Side-chain substitutions in a minibinder against a VOC domain-containing protein

The target was a VOC domain-containing protein from Bacteroidota.

Target sequence: MQTKLQSIILFCADVEKLTNFYISNFGLTMEGEADKNWTVLNTGTIQLAFHKIREQYLTVPPDQFRIEDSNVKLVFETDSNLEQLRENLLSRNITIGEVKQFPGYPYAVCDGNDPEGNVFQIKQKLQ

Starting binder sequence: SEEEARKAARKLFNKYEGKFYGPSFLKFVAELIALSPEAQKAFMEIFKSRYGQKEANKFAVKIAREQ

All structures and binding outcomes described here were computed predictions, and none was measured experimentally.

The first round introduced E45->R and A60->L into the starting binder, and predicted affinity fell. In the parent sequence, E45 in helix 3 lay against target T59, and A60 in helix 4 against target Y57. The variant could not be placed reliably on the target, leaving it unclear whether the charge reversal or the added bulk was responsible. Neither substitution was kept.

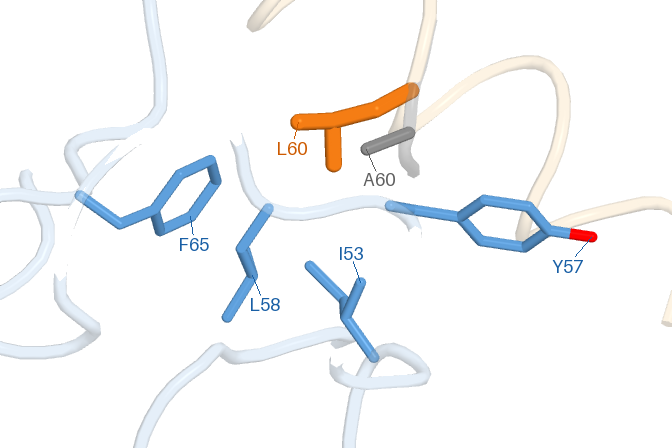
Binder A60->L beside target I53, Y57, L58 and F65, with the old side chain gray, the new one orange and target residues blue. Throughout, dashed lines are the polar contacts of just the one model drawn; some don't hold up in repeat predictions, and the text doesn't count them.

Pairing K41->R with A60->L in the second round was also predicted to weaken binding, and the parent sequence stood. Binder K41 had rested on target Q56, but the variant gave no dependable binding geometry. Since lysine to arginine preserves charge, suspicion fell on the leucine shared by both rounds, although it was never tested alone.

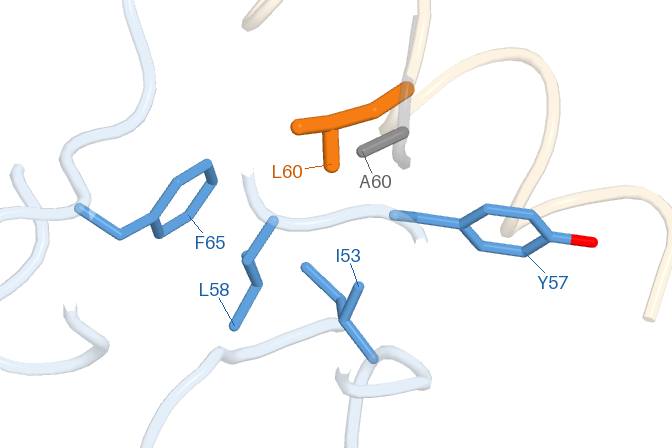
Binder A60->L with target I53, Y57, L58 and F65.

With K48->D and I63->E in round three, predicted affinity fell sharply, and both were discarded. Binder K48 had packed against target T59 and hydrogen-bonded to its backbone, while binder I63 lay against target Y57. The new complex was too uncertain to interpret. Either change could have been costly, as aspartate lacks lysine's reach and hydrogen-bond donor, and glutamate would put a charge beside an aromatic ring.

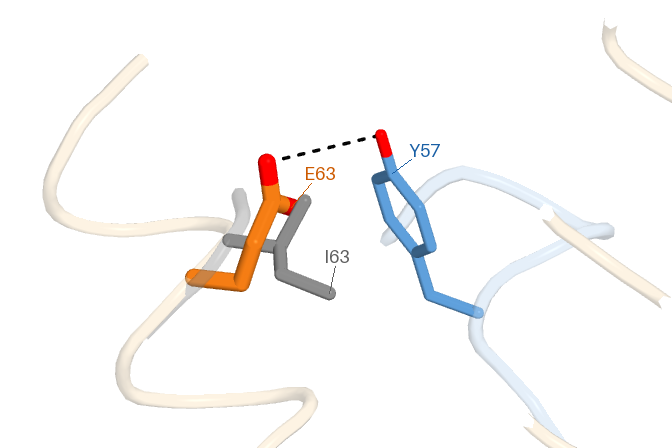
Binder I63->E next to target Y57.

Round four made the single substitution A64->S, and predicted affinity rose. The serine, in helix 4, sat against target F11 as the alanine had, and binder Q67 gained packing against target Y57. A small polar residue may have let the end of the helix settle more favorably, though the contacts showed no specific role for its hydroxyl. This variant became the parent sequence.

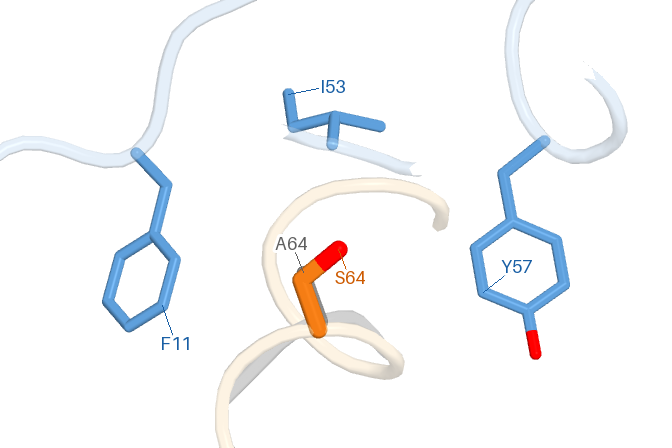
Binder A64->S with target F11, I53 and Y57.

In round five, M44->K with A60->L was predicted to weaken binding greatly. Both original residues had contacted target Y57, from helices 3 and 4 respectively, and no trustworthy arrangement emerged for the variant. A charge in place of methionine and extra bulk in place of alanine plausibly spoiled the nonpolar surroundings of that tyrosine. The pair was dropped.

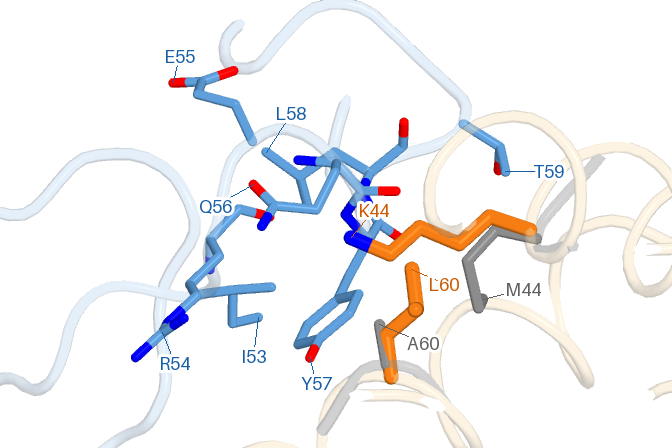
Binder M44->K and A60->L, laid onto the earlier design's pose, with target residues I53 through T59.

Round six combined E45->D with V61->S, which lowered predicted affinity and left the parent sequence in place. Binder E45 had packed against target T59, which the shorter aspartate scarcely reached. Likewise, binder V61 had pressed against target F11, whereas serine only grazed target F11, I53 and I67. Both substitutions thinned the packing, and either could have accounted for the decline.

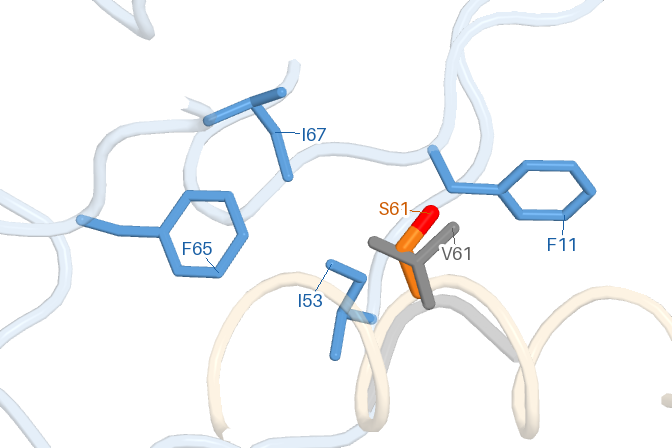
Binder V61->S among target F11, I53, F65 and I67.

The substitutions E45->P and I63->Y, in round seven, brought a steep fall in predicted affinity and were rejected. The original side chains had met target T59 and Y57 respectively, but the variant's position on the target was unresolved. Proline, which lacks a backbone amide hydrogen, may have disrupted helix 3, and the bulky tyrosine may have added to the loss.

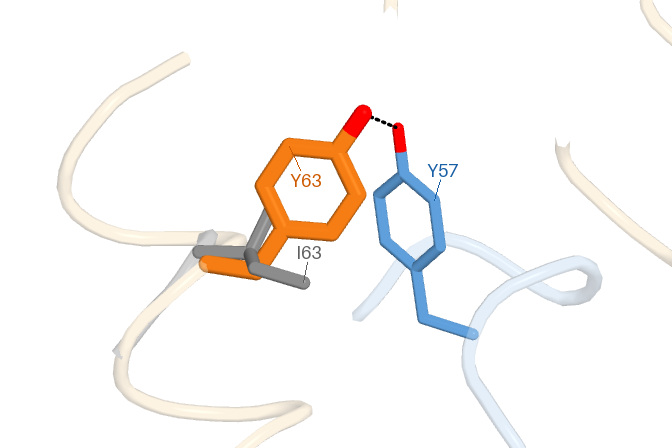
Binder I63->Y next to target Y57.

Round eight brought in L32->F and R65->A, which together were predicted to strengthen binding. Binder position 32, in helix 2, stayed against target Y57, binder position 65 stayed against target F11, and binder P37 gained contact with target Q56. Phenylalanine may have offered the tyrosine a broader, aromatic surface, while alanine removed a flexible, charged group from beside a nonpolar ring. Their contributions could not be separated, and both entered the parent sequence.

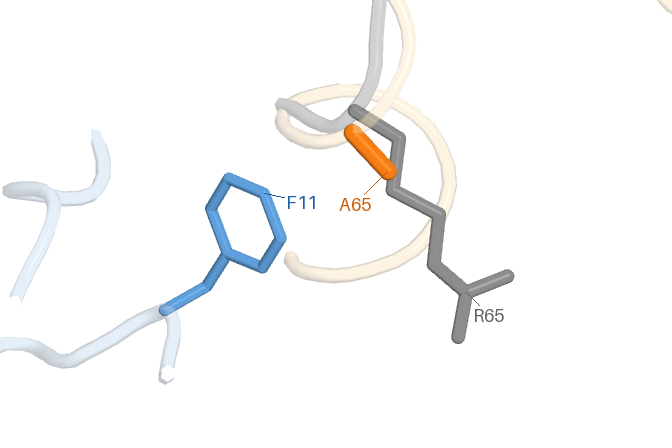
Binder R65->A next to target F11.

After P37->A and K54->Q in round nine, predicted affinity was essentially unchanged. Alanine met target Q56 as proline had. Binder Q54 lost the lysine's salt bridge to target D69, but remained against target E68 and formed hydrogen bonds to the backbone of target R66 and E68. One kind of polar interaction may have compensated for another. The parent sequence was retained.

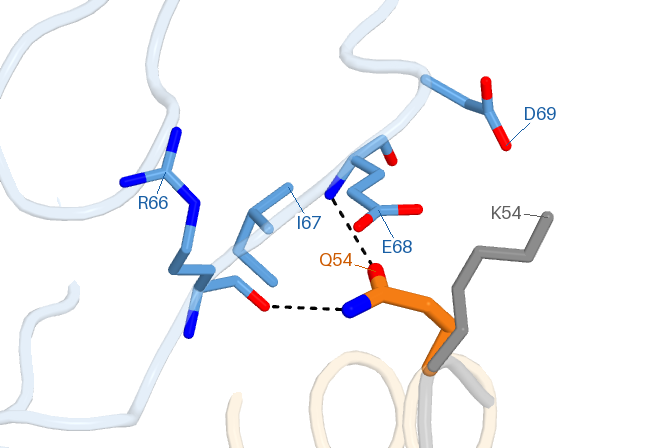
Binder K54->Q with target R66, I67, E68 and D69.

In round ten, Y21->E and E66->Q raised predicted affinity, and both were carried forward. Neither binder position, 21 in a loop or 66 in helix 4, made a consistent contact with the target before or after. The contacts therefore did not explain the gain, and an effect on the binder's own fold or charge distribution remained conjecture.

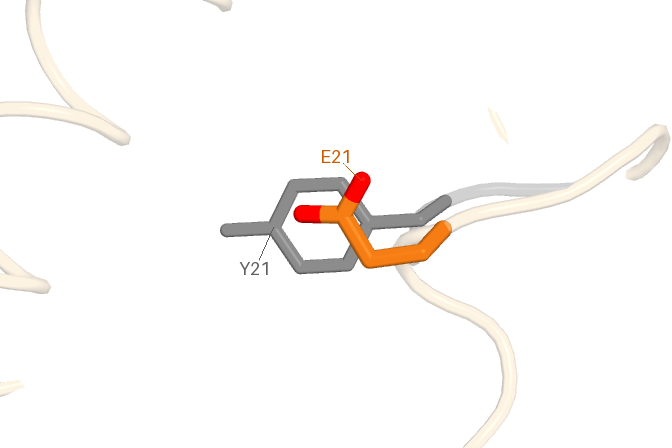
Binder Y21->E, with no target residue close enough to be drawn.

Round eleven tested I33->T with I63->Y, and predicted affinity declined. Threonine gave up the marginal contact that binder I33 had with target Y57, and binder Y63 only brushed the ring against which isoleucine had packed. Binder Q40 also lost its packing on that target residue. These changes suggested a looser fit around target Y57, and neither substitution was adopted.

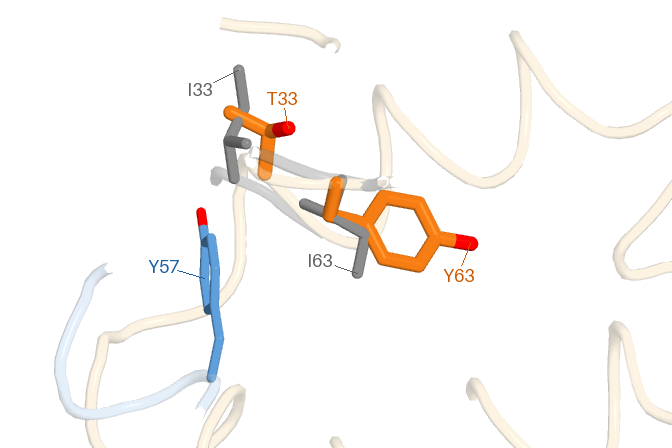
Binder I63->Y and I33->T with target Y57.

Combining F32->I and N57->M in round twelve was predicted to weaken binding severely, so the parent sequence stood. Binder I32 still reached target Y57. Binder N57 had lain against target F65 and hydrogen-bonded to the backbone of target R66; methionine packed against target V60 and F65 but could not supply that bond. Although binder M44 gained contact with target T59, binder E45 lost its packing there and binder Q53 its hydrogen bond, and binder P37 parted from target Q56. The asparagine may have held the target loop in register, though the loss of the binder's aromatic ring could also have mattered.

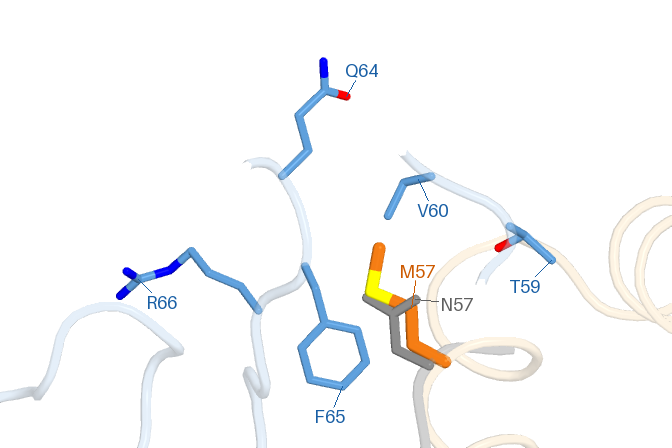
Binder N57->M with target T59, V60, Q64, F65 and R66.

Round thirteen introduced Q40->S and A65->M, and predicted affinity fell. Serine still touched target Q56 and Y57 but lacked the glutamine's hydrogen bond to the former. Methionine lay against target F11 as alanine had, and binder K54 gained packing against target D69. The lost hydrogen bond was a plausible cause, as was the return of a long side chain at binder position 65. Both substitutions were set aside.

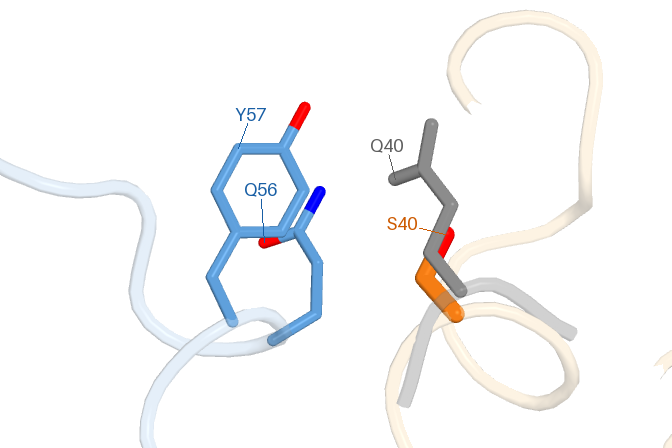
Binder Q40->S beside target Q56 and Y57.

When Q40->S was paired with A60->M in round fourteen, predicted affinity dropped steeply, and the variant was discarded. Where binder A60 had packed only against target Y57, methionine also reached target L58, T59 and F65, and binder K54 again gained packing against target D69. However, binder S40 now hardly met target Q56 and Y57, and binder P37 lost target Q56. The methionine may have wedged the target away from helix 3, consistent with the losses in every variant carrying leucine at the same position.

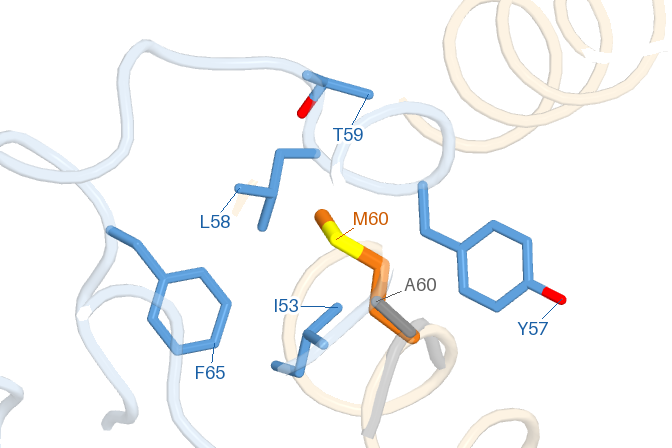
Binder A60->M among target I53, Y57, L58, T59 and F65.

The lone substitution of round fifteen, A56->L, was predicted to weaken binding and was not kept. Binder A56, in helix 4, had only skimmed target T59. Leucine packed against that residue, but the contact between binder P37 and target Q56 disappeared. Filling this space apparently cost more in the overall fit than it gained locally.

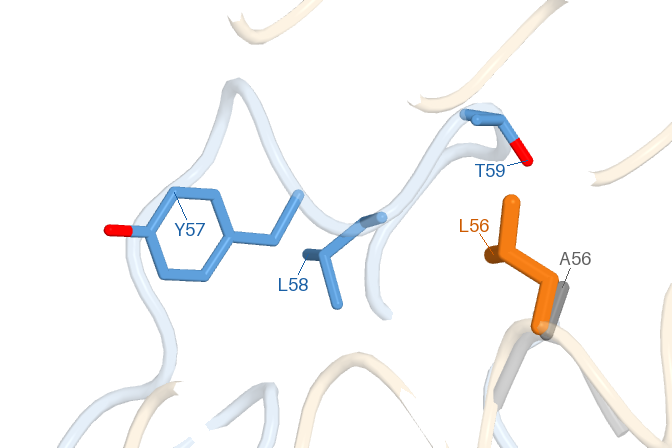
Binder A56->L with target Y57, L58 and T59.

Round sixteen joined P37->V to the reversion S64->A, and predicted affinity held about level. Valine kept the contact with target Q56, while alanine lay against target I53 and Y57 instead of F11. Binder Q40 lost its packing against target Y57, as did binder K41 against target Q56. Because serine had been favored on its own in round four, valine or the intervening substitutions may have offset its removal. The parent sequence kept P37 and S64.

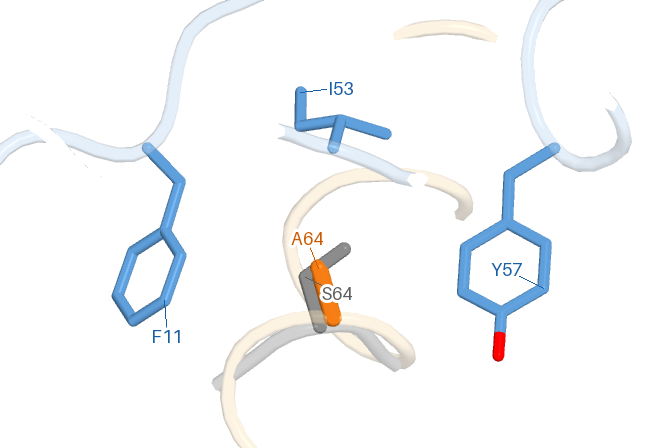
Binder S64->A with target F11, I53 and Y57.

In round seventeen, I63->K alone caused a large fall in predicted affinity and was rejected. Lysine still lay against target Y57, and binder Q67 even gained a hydrogen bond to target R54, so lost contacts did not explain the result. The likelier cost was replacing a compact nonpolar group with a flexible, charged one beside the ring. Variants with glutamate or tyrosine here had also fared poorly.

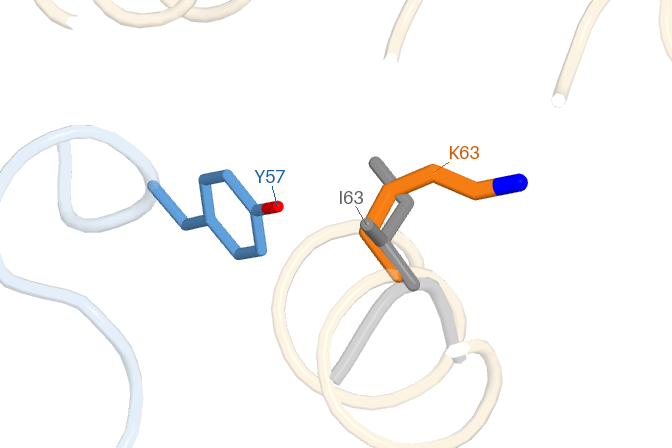
Binder I63->K next to target Y57.

Round eighteen made the binder substitution N57->Y, which was predicted to weaken binding greatly. The new ring packed against target V60 and F65, but the hydrogen bond to the backbone of target R66 was gone. Binder Q53 lost both its hydrogen bond to target T59 and its contact with target V60, and binder K54 no longer packed against target E68. As with methionine, a larger side chain seemed to sacrifice the backbone bond and displace neighboring contacts. Asparagine was retained.

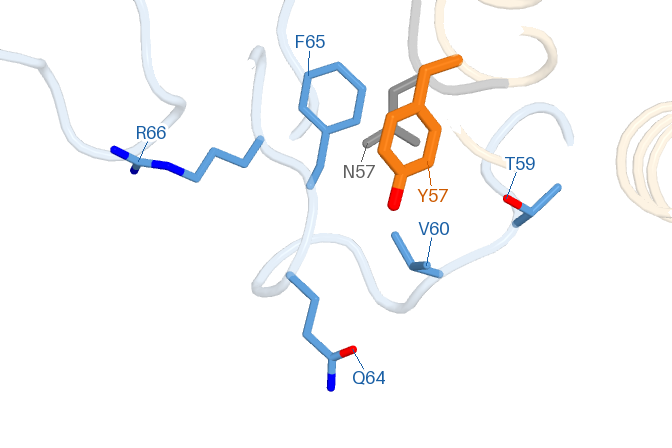
Binder N57->Y with target T59, V60, Q64, F65 and R66.

The best design was the parent sequence established in round ten, carrying Y21->E, L32->F, A64->S, R65->A and E66->Q. Its predicted affinity was far higher than that of the starting binder, and its interface was modelled with confidence.

Final binder sequence: SEEEARKAARKLFNKYEGKFEGPSFLKFVAEFIALSPEAQKAFMEIFKSRYGQKEANKFAVKISAQQ

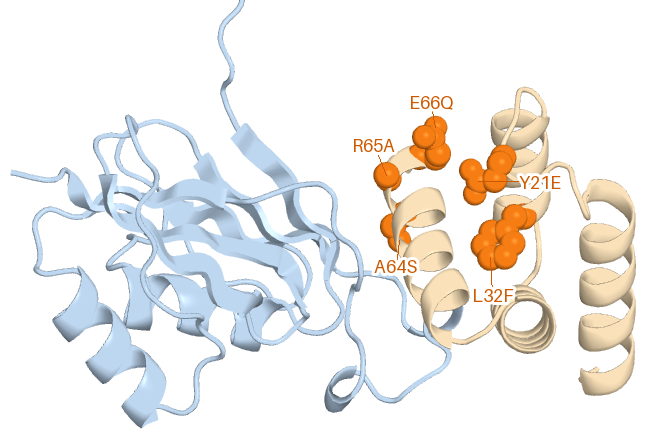
The whole final complex, with the target pale blue, the binder pale orange and the side chains that differ from the start shown as orange spheres.

Overall, the predictions favored a close, largely nonpolar enclosure for target Y57, formed by binder F32, M44, A60 and I63, with binder Q67 hydrogen-bonding to the tyrosine and binder Q40 to the adjacent target Q56. Against target F11, they favored valine at binder position 61 and small side chains at 64 and 65. Along the target loop from L58 to D69, they favored polar partners: binder K41, K48 and N57 bonded to its backbone, and binder Q53 to target T59. Binder K54 formed a salt bridge with target D69, although glutamine appeared tolerable in its place, as did alanine or valine for binder P37. Binder E21 and Q66 were favored as a pair without any steady target contact.

The clearest changes to avoid, each tested alone, were lysine at binder position 63, a bulky ring in place of binder N57, and leucine in place of binder A56. Paired substitutions argued less directly against enlarging binder A60, charging M44, shortening Q40, K48 or V61, or placing proline in the middle of helix 3. Larger side chains repeatedly added local contact in variants whose predicted affinity fell, so the predictions favored keeping binder positions 56 and 60 small and preserving the hydrogen bonds to the target backbone.